# Editing a nanobody against a MafI family immunity protein

The target, a MafI family immunity protein from Cyanophyceae, possibly one domain of it: MIDSKSVVDALNSALLSVCESLTESQIATIKEYIYVGEWGLALETLCSFLYEEDVNISHKSYKLIEQAGERLTIDNNTWKILESQIKV

The starting nanobody, numbered sequentially along its chain: QVQLQESGGGLVQAGESLRLSCAASGGISSVVAMGWFRQAPGKEREFVASIKVKKGKTYAMDFVKGRFTISRDNSKNTLYLQMNSLKPEDTAVYYCAAIIIVRYGGGRRLYFYWGQGTQVTVSS

The site was largely helical. The binder's CDR3 lay along target residues E44 to E52, CDR2 reached the target's Y51 and loop residue D54, and framework side chains covered its I81 and S84. All structures and binding outcomes here were computed, and none was measured. Each step edited the incumbent, the best design up to that point.

## L110P + F112Y

L110P + F112Y gave a large predicted loss. In CDR3, L110 had rested on target S48 and Y51, and F112 on target N77 and I81. The variant had no reliable pose. Proline may have strained the loop, but the edits were not separated.

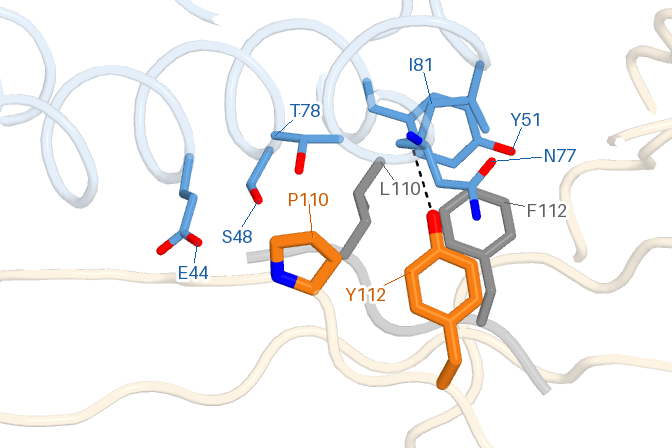
L110P + F112Y near target S48, Y51, N77 and I81, with old side chains gray, new ones orange and target residues blue. Here and below, any dashes link polar atoms that lie close in one sampled model; the text goes by what most predictions agree on, which may be fewer bonds.

## S50T + K52V + K57P + Y59H

With S50T + K52V + K57P + Y59H, the binder ranked far worse. No pose was trustworthy after these CDR2 edits. K52 had hydrogen-bonded to the target's Y51 backbone and formed a salt bridge with its D54. Valine can do neither, which may have contributed.

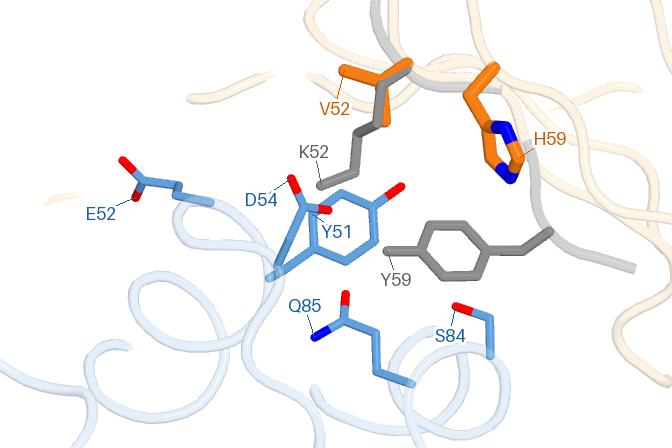
K52V and Y59H laid onto the earlier pose, near target Y51, D54, S84 and Q85.

## I101R + G106M + R108F + R109E

I101R + G106M + R108F + R109E sharply reduced predicted binding. Placement of the binder became uncertain. In CDR3, I101 had touched target E52 and R109 target E44, while G106 only grazed the surface. R109E risked setting like charges together.

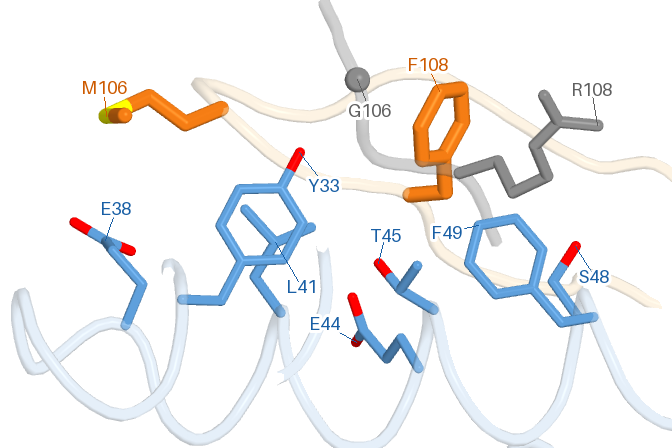
R108F and G106M near target Y33, T45, S48 and F49.

## R108F

R108F alone was expected to make a much weaker binder. R108 had hydrogen-bonded through its backbone to target T45, lain against S48 and F49, and paired with E52. No dependable pose remained, suggesting that a rigid ring fitted badly where a flexible chain had run.

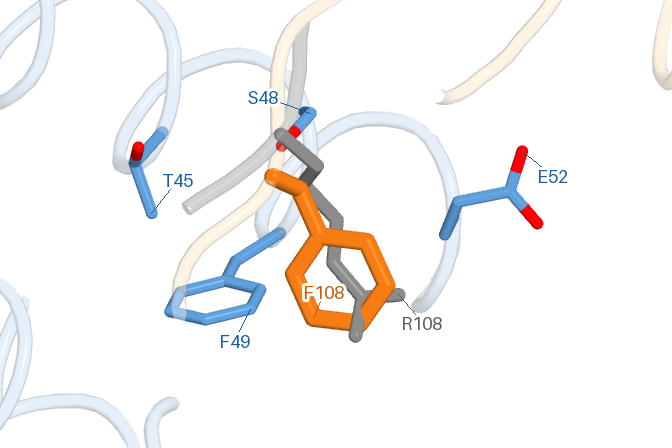
R108F beside target T45, S48, F49 and E52.

## F112H

F112H was predicted to destabilize the complex severely. The model could no longer place the binder confidently. Smaller and more polar, histidine was probably a poor substitute for phenylalanine against target N77 and hydrophobic I81.

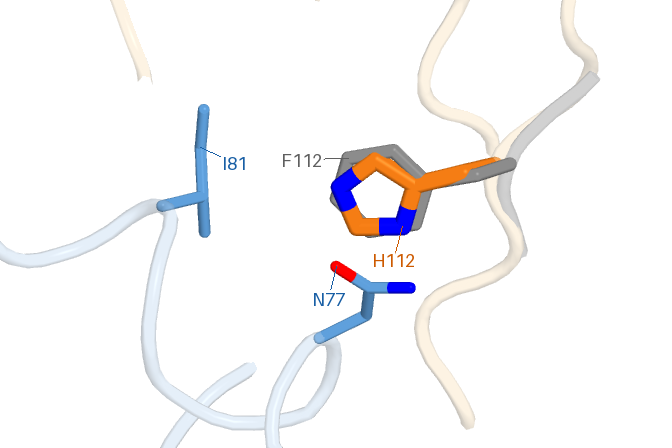
F112H beside target N77 and I81.

## Y59G

Y59G brought a predicted gain and became the incumbent. The CDR2 tyrosine had covered target S84 and Q85, whereas glycine just brushed S84. Elsewhere, binder S50, Y104 and W114 gained contacts with target Y51, Y33 and N77 respectively, though binder E44 lost its salt bridge to target K80. The benefit may have come from the interface resettling.

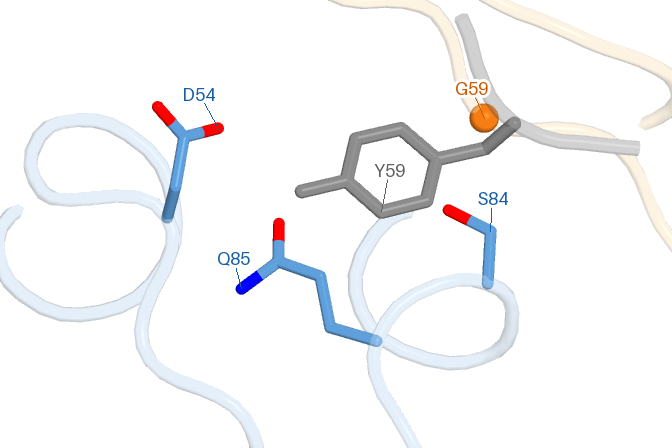
Y59G near target D54, S84 and Q85.

## K52R + I99L + I101P + Y104P

K52R + I99L + I101P + Y104P ranked worse. R52 kept lysine's bonds and added one to target Q85. In CDR3, however, P101 lost touch with target E52, and P104 traded a backbone hydrogen bond to target Y33 for packing on L41. Those losses may have outweighed the additions.

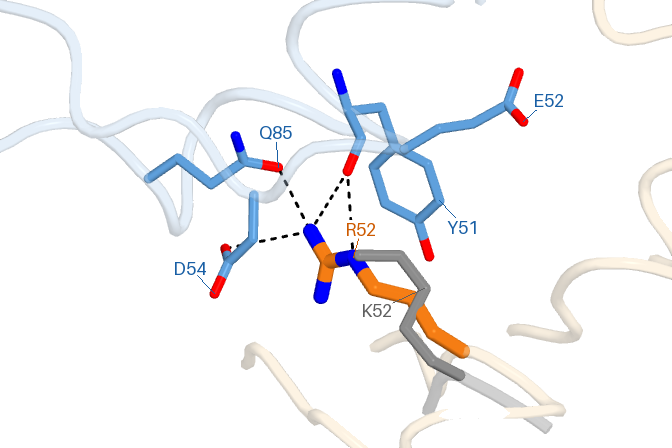
K52R beside target Y51, E52, D54 and Q85.

## R108Y

Predicted binding fell steeply with R108Y. Tyrosine retained only packing on target F49, losing the backbone bonds to T45 and the salt bridge to E52. Like phenylalanine, it seemed too bulky to let the loop sit against the helix.

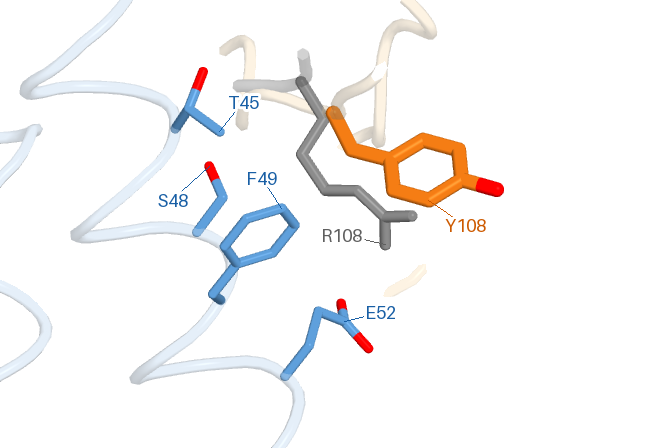
R108Y beside target T45, S48, F49 and E52.

## A33G

A33G improved predicted binding and was carried forward. Removing this CDR1 methyl group left little direct contact with target Y51, but binder I99 now packed on that ring, K52 bonded to target Q85, and F47 reached target E83. The extra room plausibly let neighbours settle.

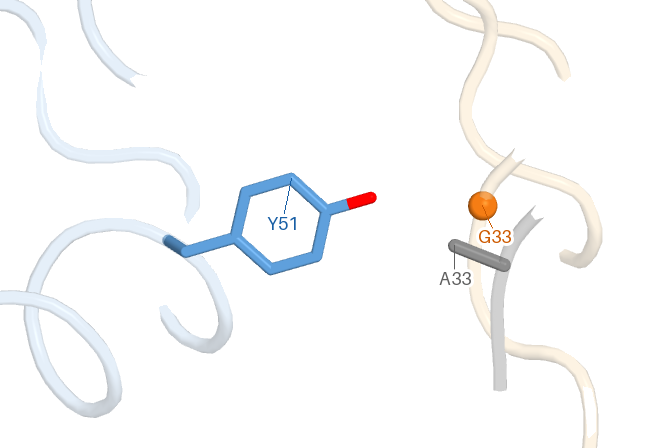
A33G beside target Y51.

## K52R

On its own, K52R produced a predicted loss. Arginine preserved the bonds to target Y51, D54 and Q85 and added packing on D54, which also gained a salt bridge from binder K57. These contacts did not explain the decline.

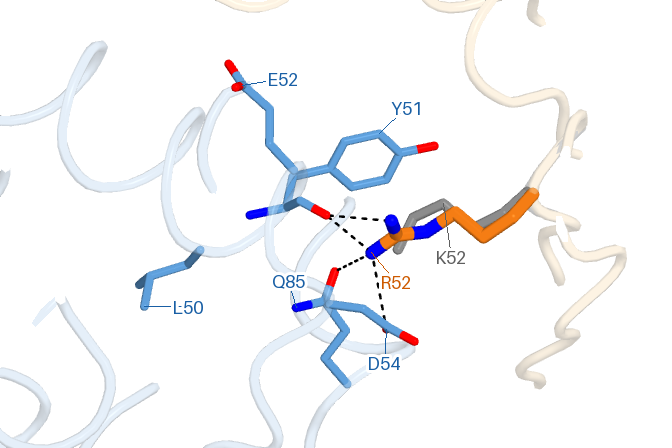
K52R among target L50, Y51, E52, D54 and Q85.

## G106S + R108S

G106S + R108S was predicted to stabilize the complex, making it the new incumbent. S106 packed on target T29. S108 kept the backbone bonds to target T45 and hydrogen-bonded to S48, while binder R103 took over the salt bridge to target E52. A small polar residue apparently suited position 108, though the credit belonged to the pair.

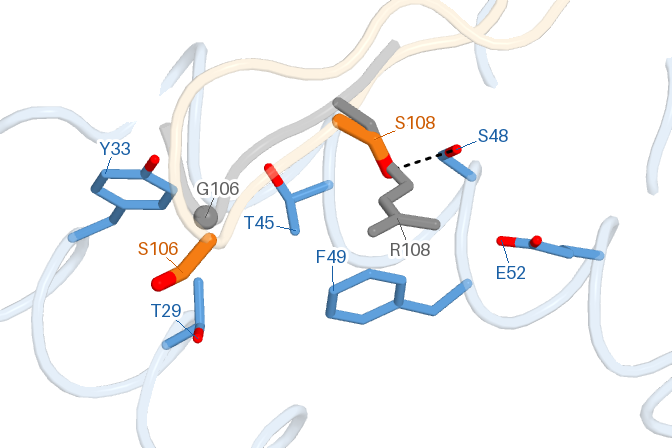
R108S and G106S near target T29, T45, S48 and E52.

## G59Y

G59Y left predicted binding essentially unchanged, so the incumbent kept glycine. The restored tyrosine packed on target S84, but binder E44 lost a hydrogen bond to target N76, and F47 left target E83. Glycine's earlier advantage seemed to depend on context.

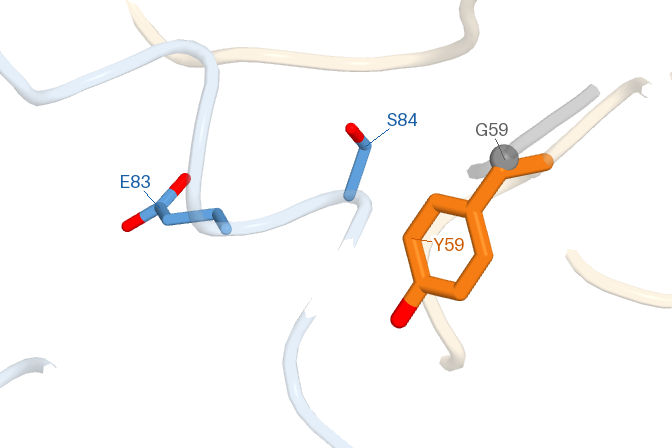
G59Y beside target E83 and S84.

## S108N + R109Y

S108N + R109Y was expected to be a weaker binder. N108 kept serine's bonds and added packing on target F49, while Y109 still touched target E44. Losing positive charge beside that glutamate may have mattered, but the contacts offered no clear cause.

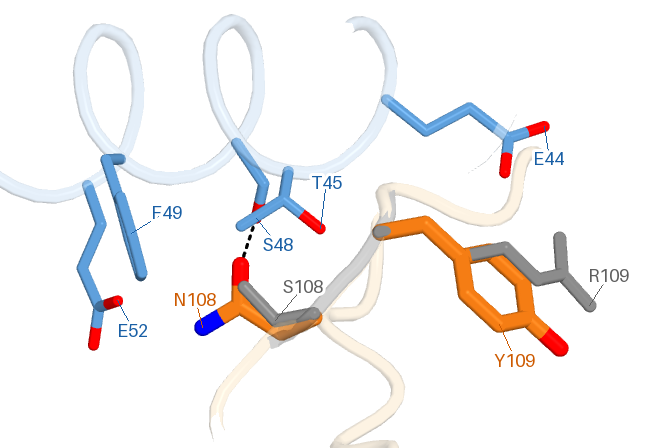
S108N + R109Y near target E44, T45, S48 and F49.

## V32L + S50L

V32L + S50L ranked far worse. Both larger side chains still only skimmed the target, L32 in CDR1 at Y51 and L50 in CDR2 at Y51, I81 and S84. Crowding was possible, although the contacts did not account for the drop.

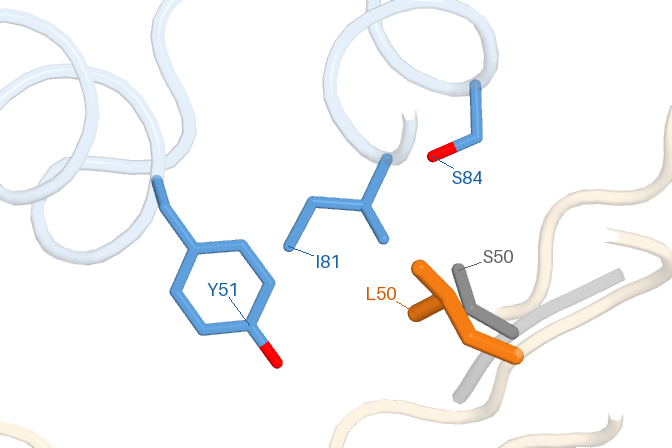
S50L near target Y51, I81 and S84.

## K52G + S108I

A large predicted loss followed K52G + S108I. No credible pose emerged. Glycine removed the side chain that bonded to target Y51, D54 and Q85, and isoleucine replaced the hydroxyl facing target S48 with branched hydrocarbon. Either could have been responsible.

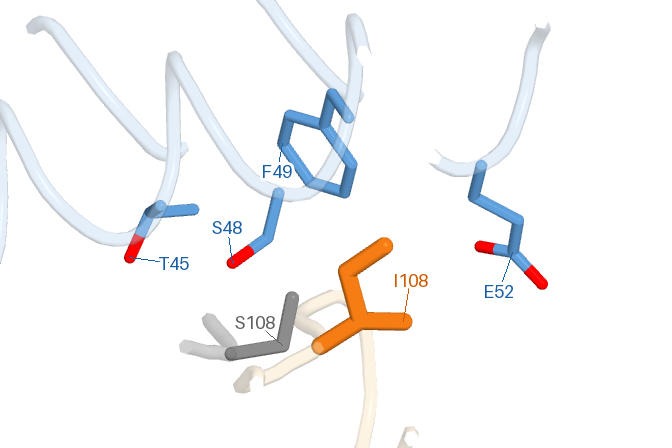
S108I beside target T45, S48, F49 and E52.

## G33I + I101S

G33I + I101S greatly reduced predicted binding. The binder's position was again unresolved. Isoleucine probably overfilled the space by target Y51, where even alanine had ranked below glycine, and serine shortened the side chain that had touched target E52.

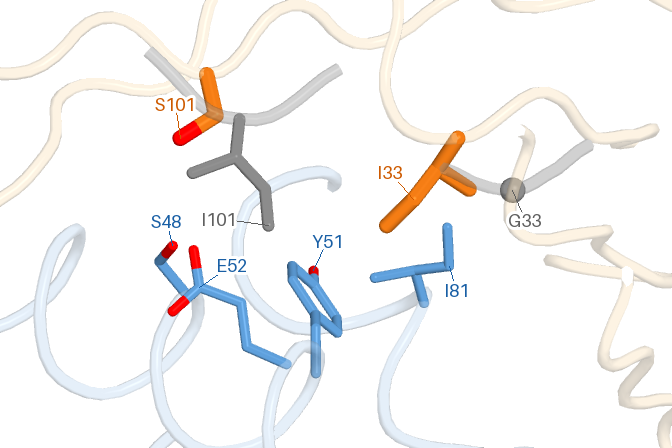
I101S and G33I near target S48, Y51, E52 and I81.

## K52W

K52W ranked worse. Tryptophan lay against target Y51, D54 and Q85, but made neither of lysine's hydrogen bonds nor its salt bridge. Packing apparently could not replace those polar interactions.

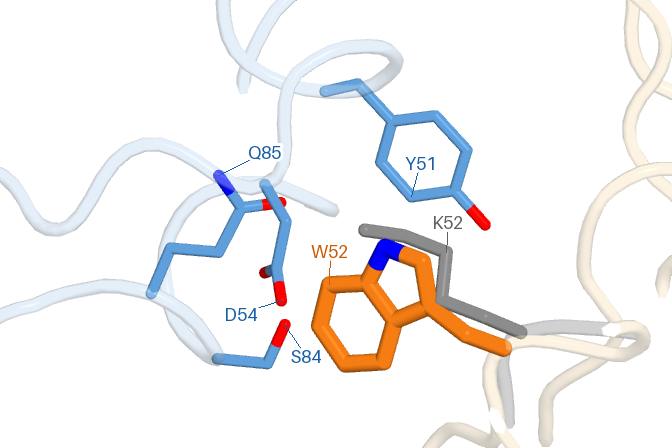
K52W beside target Y51, D54, S84 and Q85.

## K52R + G59Y + Y111Q + F112Y

K52R + G59Y + Y111Q + F112Y delivered a predicted gain and replaced the incumbent. R52 kept lysine's bonds, while Y59 and Y112 hydrogen-bonded to the target backbone at E83 and N77 respectively. Binder Y104 also bonded to target E44, and position 111 had no lasting target contact before or after. The new bonds may have helped, but K52R alone had ranked worse and G59Y level, so no single edit could be credited.

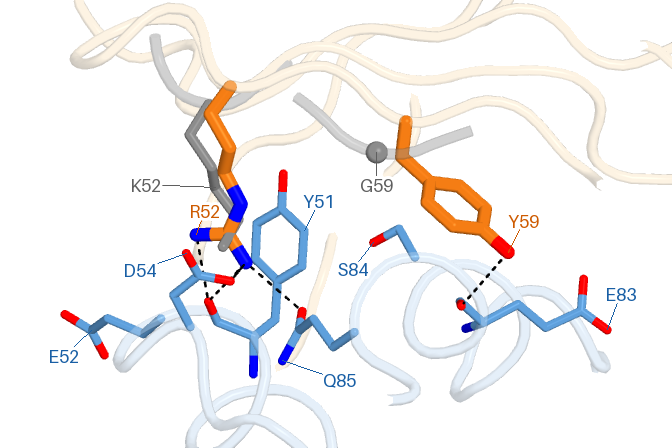
K52R and G59Y near target Y51, D54, E83, S84 and Q85.

## What this target wants

That last design was the best overall, ranking far above the start with a confidently predicted interface. It carried A33G + K52R + G106S + R108S + Y111Q + F112Y, with Y59 restored.

Its sequence: QVQLQESGGGLVQAGESLRLSCAASGGISSVVGMGWFRQAPGKEREFVASIRVKKGKTYAMDFVKGRFTISRDNSKNTLYLQMNSLKPEDTAVYYCAAIIIVRYGSGSRLQYYWGQGTQVTVSS

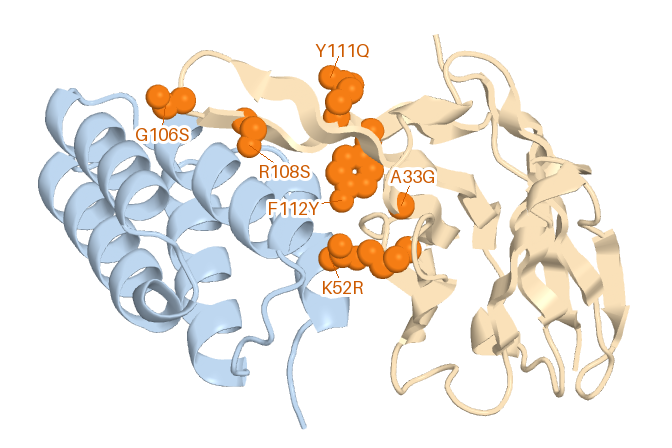
The whole final complex, target pale blue and binder pale orange, with side chains that differ from the start as orange spheres.

The predictions favored a CDR3 held against target T45 by the backbone of binder residue 108. Serine there, together with S106, reached target S48 while binder R103 paired with target E52. Around target Y51, they favored glycine at binder position 33, with nonpolar I99 and L110 covering the ring.

Binder position 52 did best with a positive hydrogen-bond donor facing target D54 and the Y51 backbone: lysine, or arginine in the final combination. Along the target stretch from N77 to S84, the best model placed binder F47 over I81, with tyrosines 59 and 112 bonding to the backbone, although 59 also tolerated glycine.

The predictions argued against aromatic rings at binder position 108, histidine at 112 and an uncharged residue at 52. Prolines in the binding loops and added bulk at 32, 33 or 50 also fared poorly, though only in combinations. Extra contacts alone did not guarantee better predicted binding.